The target is a PadR family transcriptional regulator, the regulatory protein PadR from Actinomycetes.

Target sequence: MDSDRRAQWLRGVLAPCVLALLARRESYGYELARELAAAGLGEIPGGTLYPLLLRLERDHLVESVWREGTTGPARKYYRATTAGRRALRELTADWEVFSRGVASILGKGQA

Starting binder sequence: MTKKEIYKKILKAAKKAVKKNPDLELKAGPDTEDPENLFLVIHNHKTHDEYILGDVGFMGIEVDSSNLKEVIEFIKKL

This is the structural model for those sequences.
């Protein structure tokens, strides 16, 4: 798939995808990028993923744990909040309807 | 001190830290959705720690002239 086309399509769905991953388990930016690539969504630029995580946190859809280690630097992980899980359910339902509509129209063009 | 001036000083320190410690990787630049919004992340491949500078400060703590030195010293020791 063309990388420009993939980026254009992802703009509308990347937030739900990240929320879904964080609803399954807590994670951090590097690991999320690897999981998104493994799902076939391609390499997500750092200038896209990290600001998205910060916006999700500002909007209270995810929360972070700022932890100090016993001998080393602290870590910042994210996890979905109760509000984030609720938003994810709504976004998923909306996506089901929207994606069926798109597929229906695209299928007509191939009749 | 402006947010851009603070960002530039932190970026300079982060670049030096990455040169000294091969476990570190730096990602920095503009938000693709809002080019005036700058981000910076230092990732440690050994510990998997991530140190993030964004809209709300460094690791959630607002940075201004009163604590910038402390933040830079922290980055130098990574």
């Amino acid at each position: 798939m063309d990388s420009d086309r993939r980026a254009q399509w992802l703009r509308g769905v990347l937030a739900p995808c990240v929320l879904a991953l964080l609803a399954r388990r807590e994670s951090y930016g590097y690991e999320l990028a690897r999981e998104l690539a493994a799902a076939g969504l391609g390499e997500i630029p750092g200038g896209t993923l990290y600001p998205l995580l910060l916006r999700l946190e500002r909007d209270h859809l995810v929360e972070s744990v700022w932890r100090e280690g016993t001998t080393g630097p602290a870590r910042k992980y994210y996890r979905a909040t109760t509000a984030g899980r609720r938003a994810l359910r709504e976004l998923t339902a909306d996506w089901e309807v929207f994606s069926r509509g798109v597929a229906s129209i695209l299928g007509k063009g191939q009749a | 001190m402006t947010k851009k001036e603070i960002y530039k000083k932190i970026l300079k320190a982060a670049k030096k830290a990455v040169k000294k410690n091969p476990d570190l990787e730096l990602k920095a630049g503009p938000d693709t959705e809002d080019p005036e919004n700058l981000f910076l992340v230092i990732h440690n491949h050994k510990t998997h720690d991530e140190y993030i500078l964004g809209d709300v400060g460094f690791m959630g703590i607002e940075v201004d002239s009163s604590n910038l030195k402390e933040v830079i010293e922290f980055i130098k020791k990574l």

All structures and changes in binding described here come from computer predictions, not laboratory measurements.

Problem: What happens with F39M, in a loop of the binder?

Solution: F39M is predicted to bind much worse. The binder's Phe39 rests against Gly46, Gly47, Tyr50 and Pro51 of a target helix, and with methionine no reliable pose emerges. Glycines leave a helix surface flat and exposed, which probably suits a rigid ring better than a flexible chain.

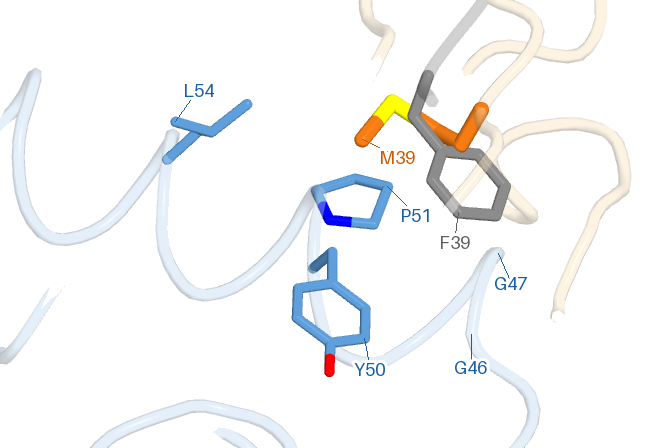
F39M near target Gly46, Gly47, Tyr50 and Pro51, with the old side chain gray, the new one orange and target residues blue. Dashes in these pictures mark polar contacts in a single prediction; a bond that most other predictions lack is treated as absent in the text.

Problem: What does E50P do in the binder's third strand?

Solution: With E50P, the modelled interaction gets much weaker. The binder's Glu50 packs against target Tyr28 and Tyr50, and hydrogen bonds to that Tyr50 and the backbone of Gly29 and Tyr30. The proline variant has no convincing placement. Proline cannot make these side-chain bonds and may also distort the strand.

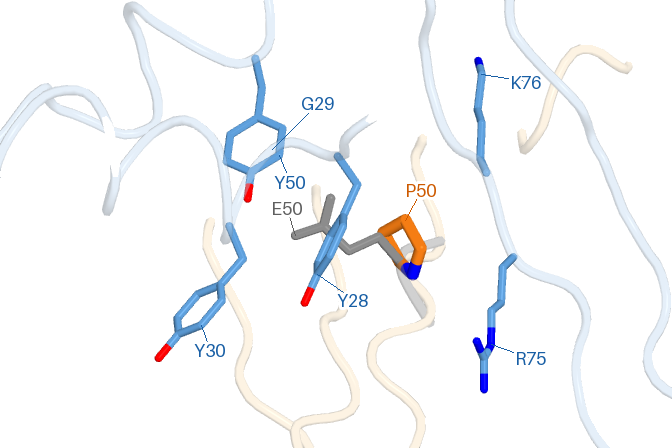
E50P, laid onto the parent's pose, near target Tyr28, Gly29, Tyr30 and Tyr50.

Problem: How does E50N fare at the same position?

Solution: E50N is a much poorer predicted binder, and its docking is uncertain. Asparagine can hydrogen bond, but it is shorter than glutamate and neutral. Target Gly29 and Tyr30 begin a helix, where free backbone NH groups welcome a negative charge, so both differences could matter.

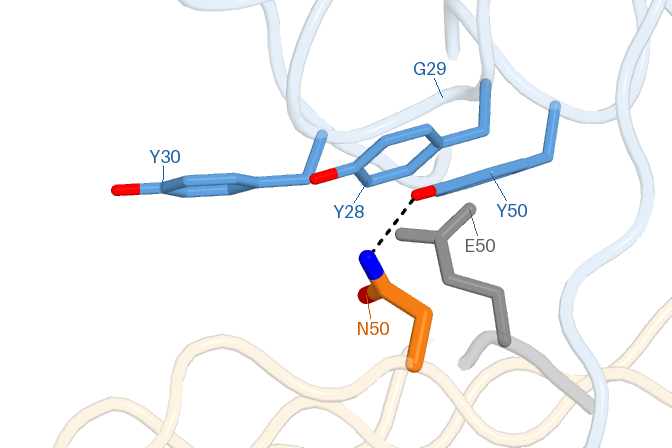
E50N beside target Tyr28, Gly29, Tyr30 and Tyr50.

Problem: What about E50D, which shortens the side chain and keeps its charge?

Solution: E50D is predicted to bind worse, again without a dependable pose. Charge alone is apparently not enough. The carboxylate likely needs glutamate's extra carbon to reach both the target's backbone and its Tyr50.

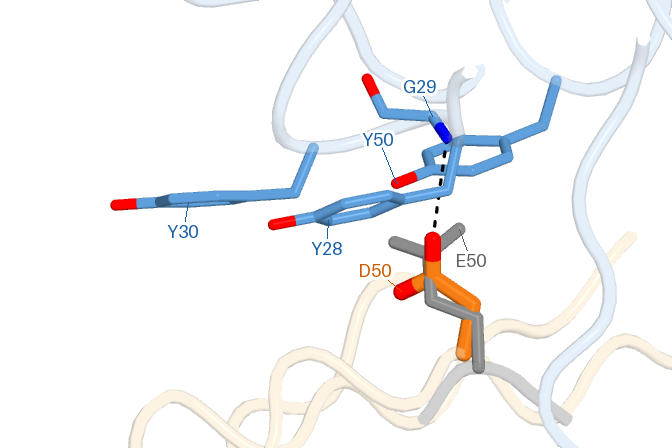
E50D with target Tyr28, Gly29, Tyr30 and Tyr50.

Problem: What follows from H48Q, at the start of the third strand?

Solution: H48Q leaves predicted binding about the same. The binder's His48 leans on target Tyr28, whereas glutamine makes a backbone hydrogen bond with target Arg75. The exchange looks roughly even, and the starting design remains the parent.

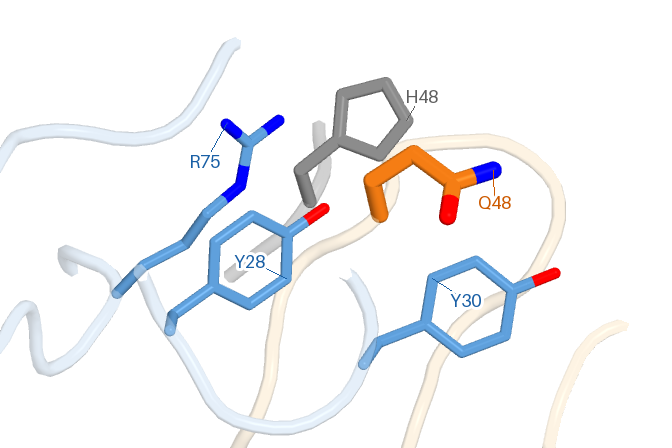
H48Q near target Tyr28, Tyr30 and Arg75.

Problem: What does F39L do in the binder's loop?

Solution: F39L makes a much poorer predicted binder. The model cannot settle on a pose, so the packing on target Gly46, Gly47, Tyr50 and Pro51 is no longer assured. Leucine and methionine are both hydrophobic, which suggests that this patch specifically rewards a broad aromatic face.

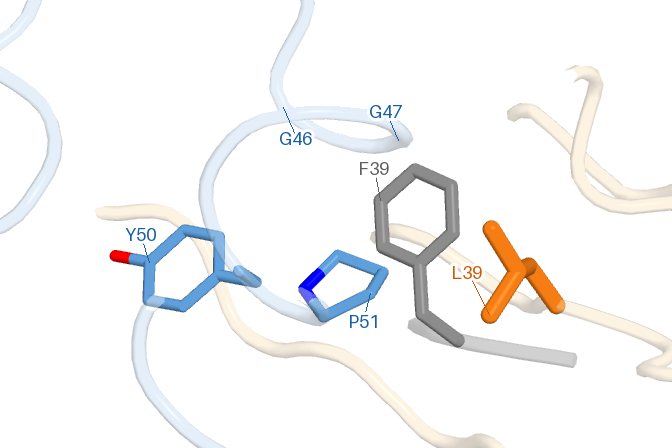
F39L against target Gly46, Gly47, Tyr50 and Pro51.

Problem: What happens with M59R, in a later loop of the binder?

Solution: With M59R, the modelled interaction gets much stronger, and this design becomes the parent. Like methionine, arginine packs on target Trp66, but its polar tip also hydrogen bonds to the backbone of Thr71 and Pro73, plausibly securing that target loop.

Elsewhere, binder Asp34 gains a salt bridge with target Arg58, binder His48 bonds to target Tyr30, and binder Asp49 bonds to the backbone of target Thr70. The binder's Thr32 lets go of target Gly47.

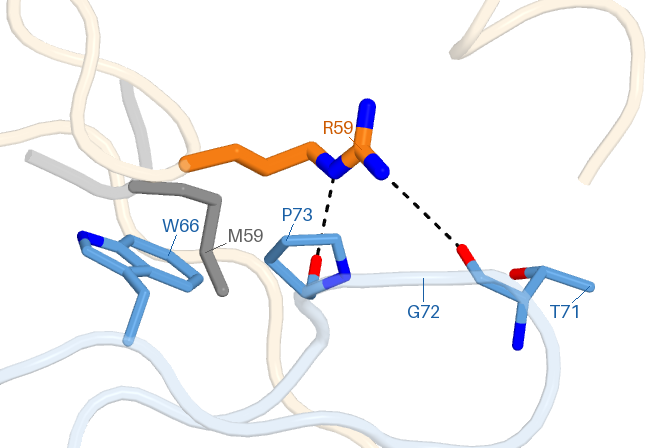
M59R, with the old binder laid onto the new pose, near target Trp66, Thr71 and Pro73.

Problem: How does I52P affect the binder's third strand?

Solution: I52P is predicted to bind worse than the new parent. The binder's Ile52 packs on target Tyr50 and Lys76, while proline keeps Lys76 and trades Tyr50 for Trp66. Binder Thr32 regains target Gly47, but the bridge to target Arg58 and the bond from binder Arg59 to target Pro73 disappear. Proline's shorter reach may unsettle the fit.

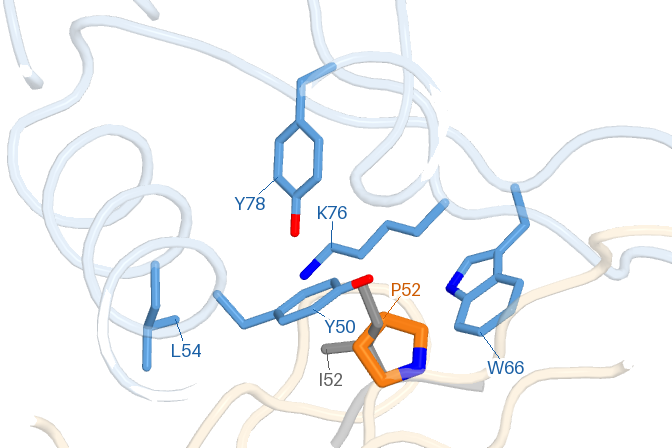
I52P among target Tyr50, Trp66 and Lys76.

Problem: What comes of Y51Q, one position earlier in that strand?

Solution: The modelled interaction gets much weaker with Y51Q. The binder's Tyr51 hydrogen bonds to target Thr71 and packs on Ala74, whereas glutamine only grazes Pro73 and Ala74. Binder Arg59 also loses its bond to target Pro73, so the ring may help hold this loop in position.

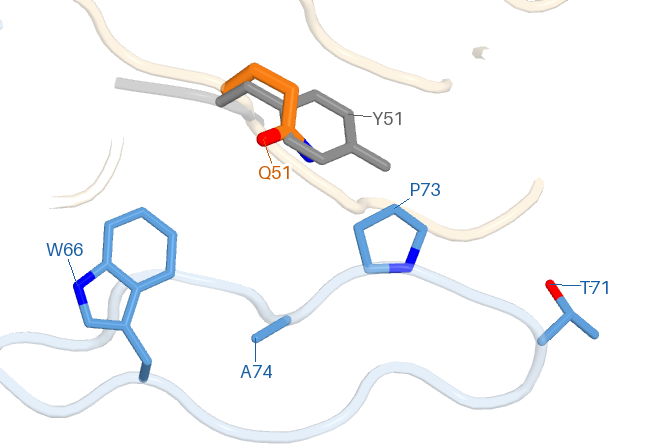
Y51Q beside target Thr71, Pro73 and Ala74.

Problem: How does E50D fare in the parent carrying Arg59?

Solution: Here E50D is predicted to bind much worse. In this parent, binder Glu50 packs on target Tyr28, Gly29, Tyr30 and Tyr50, and hydrogen bonds to Tyr50 and the backbones of Tyr30 and Ala74. Aspartate again yields no trustworthy pose, supporting the idea that length matters.

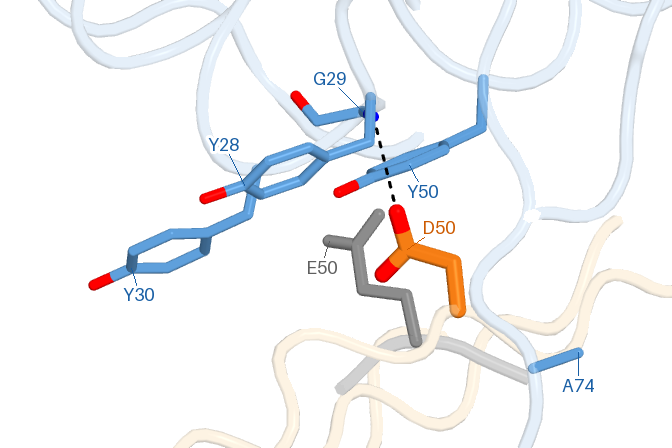
E50D near target Tyr28, Gly29, Tyr30, Tyr50 and Ala74.

Problem: What does F39W do in the binder's loop?

Solution: F39W is a better predicted binder and becomes the parent. Tryptophan keeps phenylalanine's packing on target Gly47, Tyr50 and Pro51, though not on Gly46. Since no new partner appears at this step, the gain may come from a wider ring covering the same patch. That fits the losses with methionine and leucine.

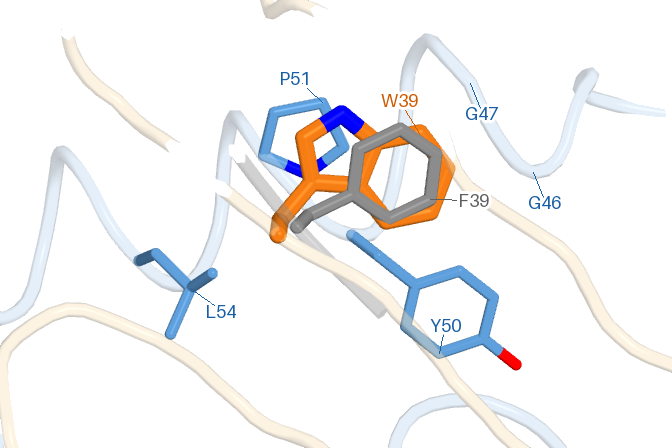
F39W against target Gly46, Gly47, Tyr50, Pro51 and Leu54.

Problem: What happens when D49N removes a charge from the third strand?

Solution: D49N gives a much poorer predicted binder. The binder's Asp49 packs on target Gly69 and Ala74, hydrogen bonds to Thr70 and forms a salt bridge with Arg75. Asparagine has nearly the same shape, yet its complex is poorly defined, pointing to the negative charge as the likely requirement.

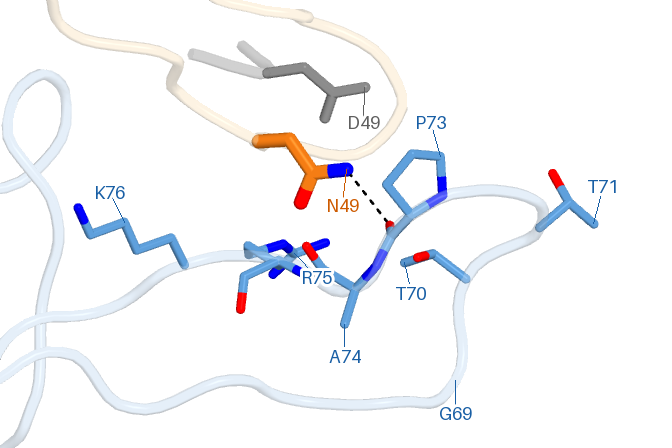
D49N near target Gly69, Thr70, Ala74 and Arg75.

Problem: What is the effect of H43Q, in the binder's second strand?

Solution: With H43Q, the modelled interaction gets much weaker. The binder's His43 packs against target Tyr30, and the glutamine variant cannot be placed with confidence. Ring-against-ring packing may be what matters, although that contact alone hardly explains so large a drop.

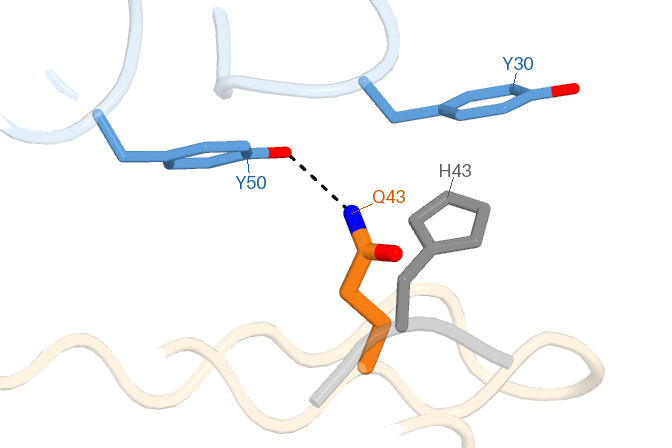
H43Q beside target Tyr30 and Tyr50.

Problem: What does V56G do in the loop after the third strand?

Solution: V56G is predicted to bind better, and is carried forward as the parent. The binder's Val56 touches target Glu57, while glycine has no lasting contact with the target. The contacts do not explain the gain. Glycine may relax the loop leading to binder Arg59, or remove an awkward hydrophobic neighbour from an acid.

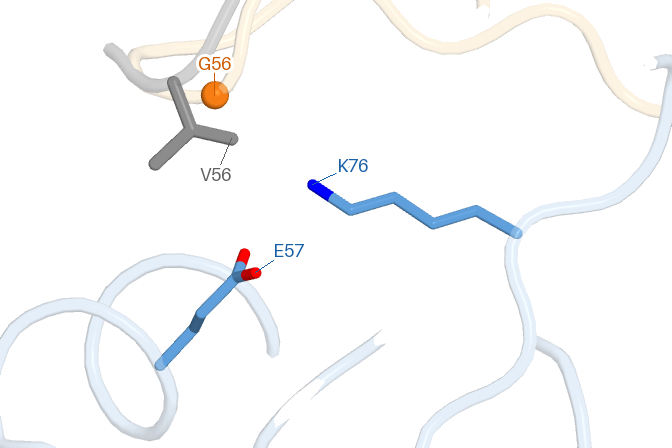
V56G near target Glu57 and Lys76.

Problem: What happens when R59A trims a side chain in that loop?

Solution: R59A is predicted to bind much worse. Alanine still touches target Pro73, but loses arginine's packing on Trp66 and its hydrogen bond to the Pro73 backbone. The binder shifts, gaining contacts through its Thr32 while giving up packing on target Arg55 and the bridge to Arg58. Together with methionine's result, this suggests a need for both length and a hydrogen-bonding tip.

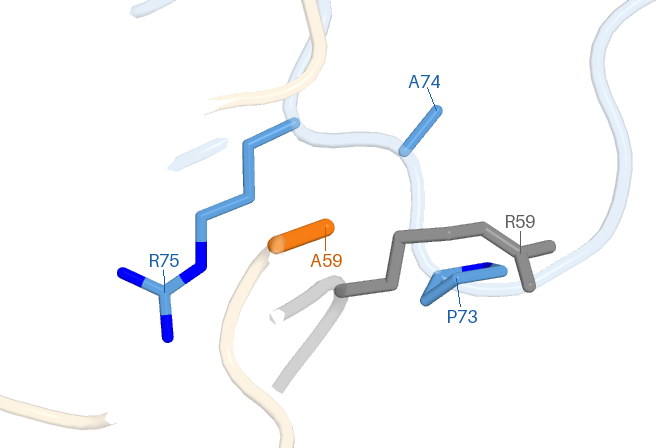
R59A, with the old binder laid onto the new pose, near target Pro73, Ala74 and Arg75.

Problem: How does D34E, which lengthens an acid in a binder loop, fare?

Solution: Predicted binding is essentially unchanged by D34E, so the parent stays. Glutamate preserves the salt bridge with target Arg58 and adds packing on Arg55. Meanwhile, binder Asn37 loses its bond to target Pro51, and binder Ile52 leaves target Lys76. A flexible arginine can probably accommodate either acid.

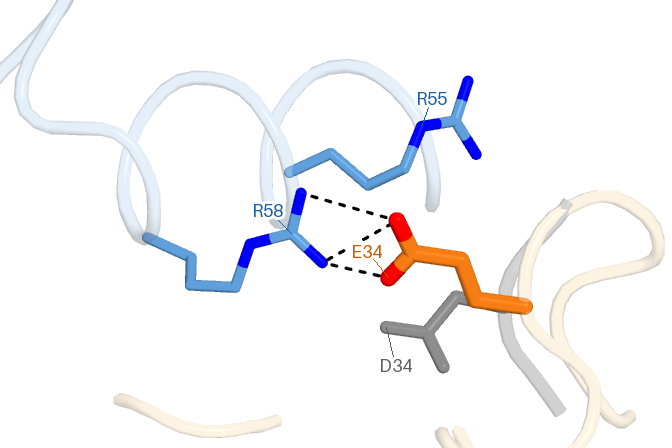
D34E with target Arg55 and Arg58.

Problem: What does I52A do in the third strand?

Solution: I52A is a much poorer predicted binder. In this parent, binder Ile52 packs on target Tyr50, Trp66 and Lys76, and alanine keeps steady contact with none of them. Packing on target Arg55 and the bridge to Arg58 also go, despite new contacts with target Tyr28, Tyr30 and Thr48. As with proline, the side chain seems too small for the space.

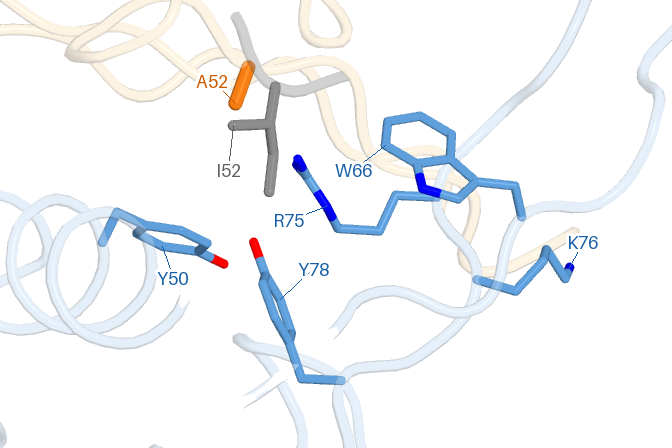
I52A among target Tyr50, Trp66 and Lys76.

Problem: What happens with Y51I, next door in the strand?

Solution: Y51I makes the modelled interaction much weaker. The binder's Tyr51 packs on target Ala74, which isoleucine merely brushes. The binder moves, bringing its Thr32 onto target Gly47 and Thr48 and breaking the bridge to Arg58. Since neither polar glutamine nor hydrophobic isoleucine substitutes well, tyrosine's long, flat shape probably matters.

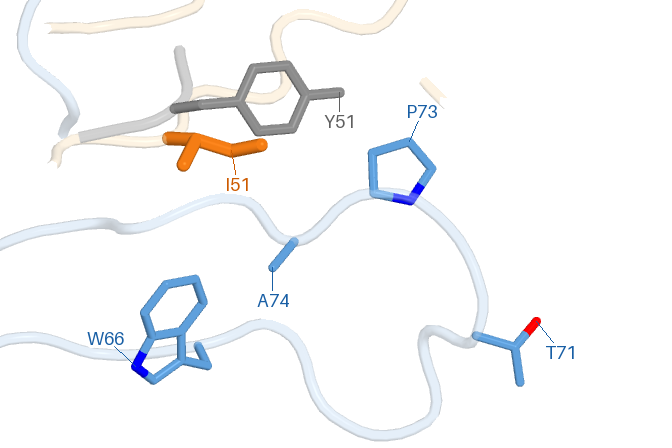
Y51I beside target Thr71, Pro73 and Ala74.

Problem: What does D31N, which neutralises an acid in a binder loop, do?

Solution: D31N is predicted to bind worse. The binder's Asp31 packs on target Pro51 and Arg55 and forms a salt bridge with Arg55, whereas asparagine makes no persistent contact. Binder Glu33 also leaves target Arg55, and binder Asn37 loses its bond to target Pro51. The charge likely holds this loop against the target helix.

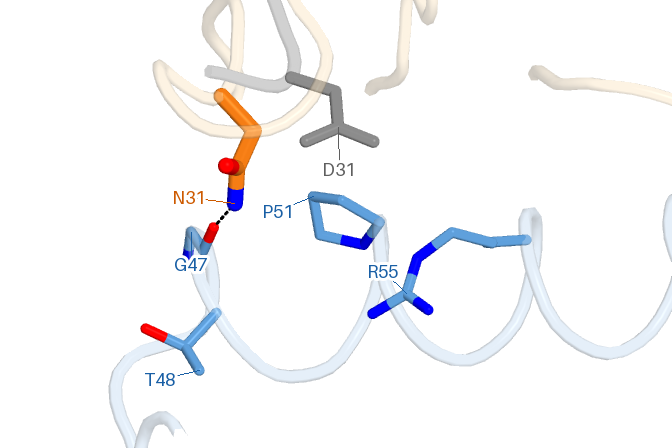
D31N near target Pro51 and Arg55.

The best design overall carries F39W + V56G + M59R. It is a much better predicted binder than the start, with a confidently modelled interface.

Final binder sequence: MTKKEIYKKILKAAKKAVKKNPDLELKAGPDTEDPENLWLVIHNHKTHDEYILGDGGFRGIEVDSSNLKEVIEFIKKL

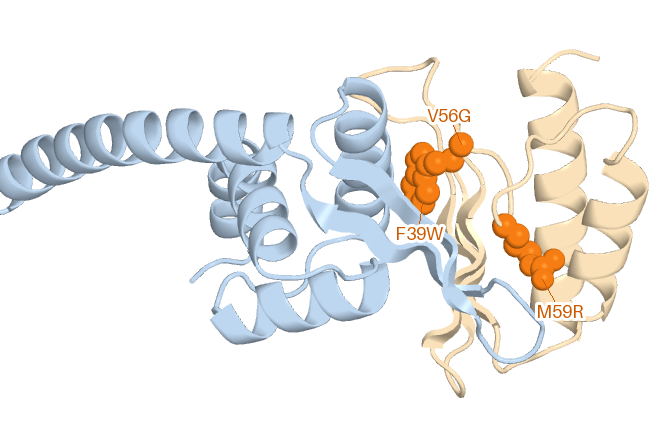
The final complex, with the target pale blue, the binder pale orange and the side chains that differ from the start as orange spheres.

Against this target, the predictions favor a binder strand that pairs well-placed acids with bulky side chains. Binder position 49 calls for aspartate facing target Arg75, and position 50 for glutamate, long enough to reach target Tyr50 and the Tyr30 backbone. Tyrosine at 51 covers target Ala74, and isoleucine at 52 fills the space by target Tyr50, Trp66 and Lys76. In the neighbouring strand, histidine at 43 is preferred against target Tyr30.

In the binder's loops, the predictions favor a large aromatic at 39, with tryptophan lying on target Gly47, Tyr50, Pro51 and Leu54 in the final model. Arginine at 59 spans target Trp66 and the Pro73 backbone, and acids at 31 and 34 meet target Arg55 and Arg58. Glycine is preferred to valine at 56, for unclear reasons, while 34 tolerates glutamate and, in the starting design, 48 tolerates glutamine.

The changes to avoid, on these predictions, are neutralising the acids at binder positions 31, 49 or 50, shortening the side chains at 50, 52 or 59, replacing the rings at 39, 43 or 51 with non-aromatic groups, and putting proline in the third strand.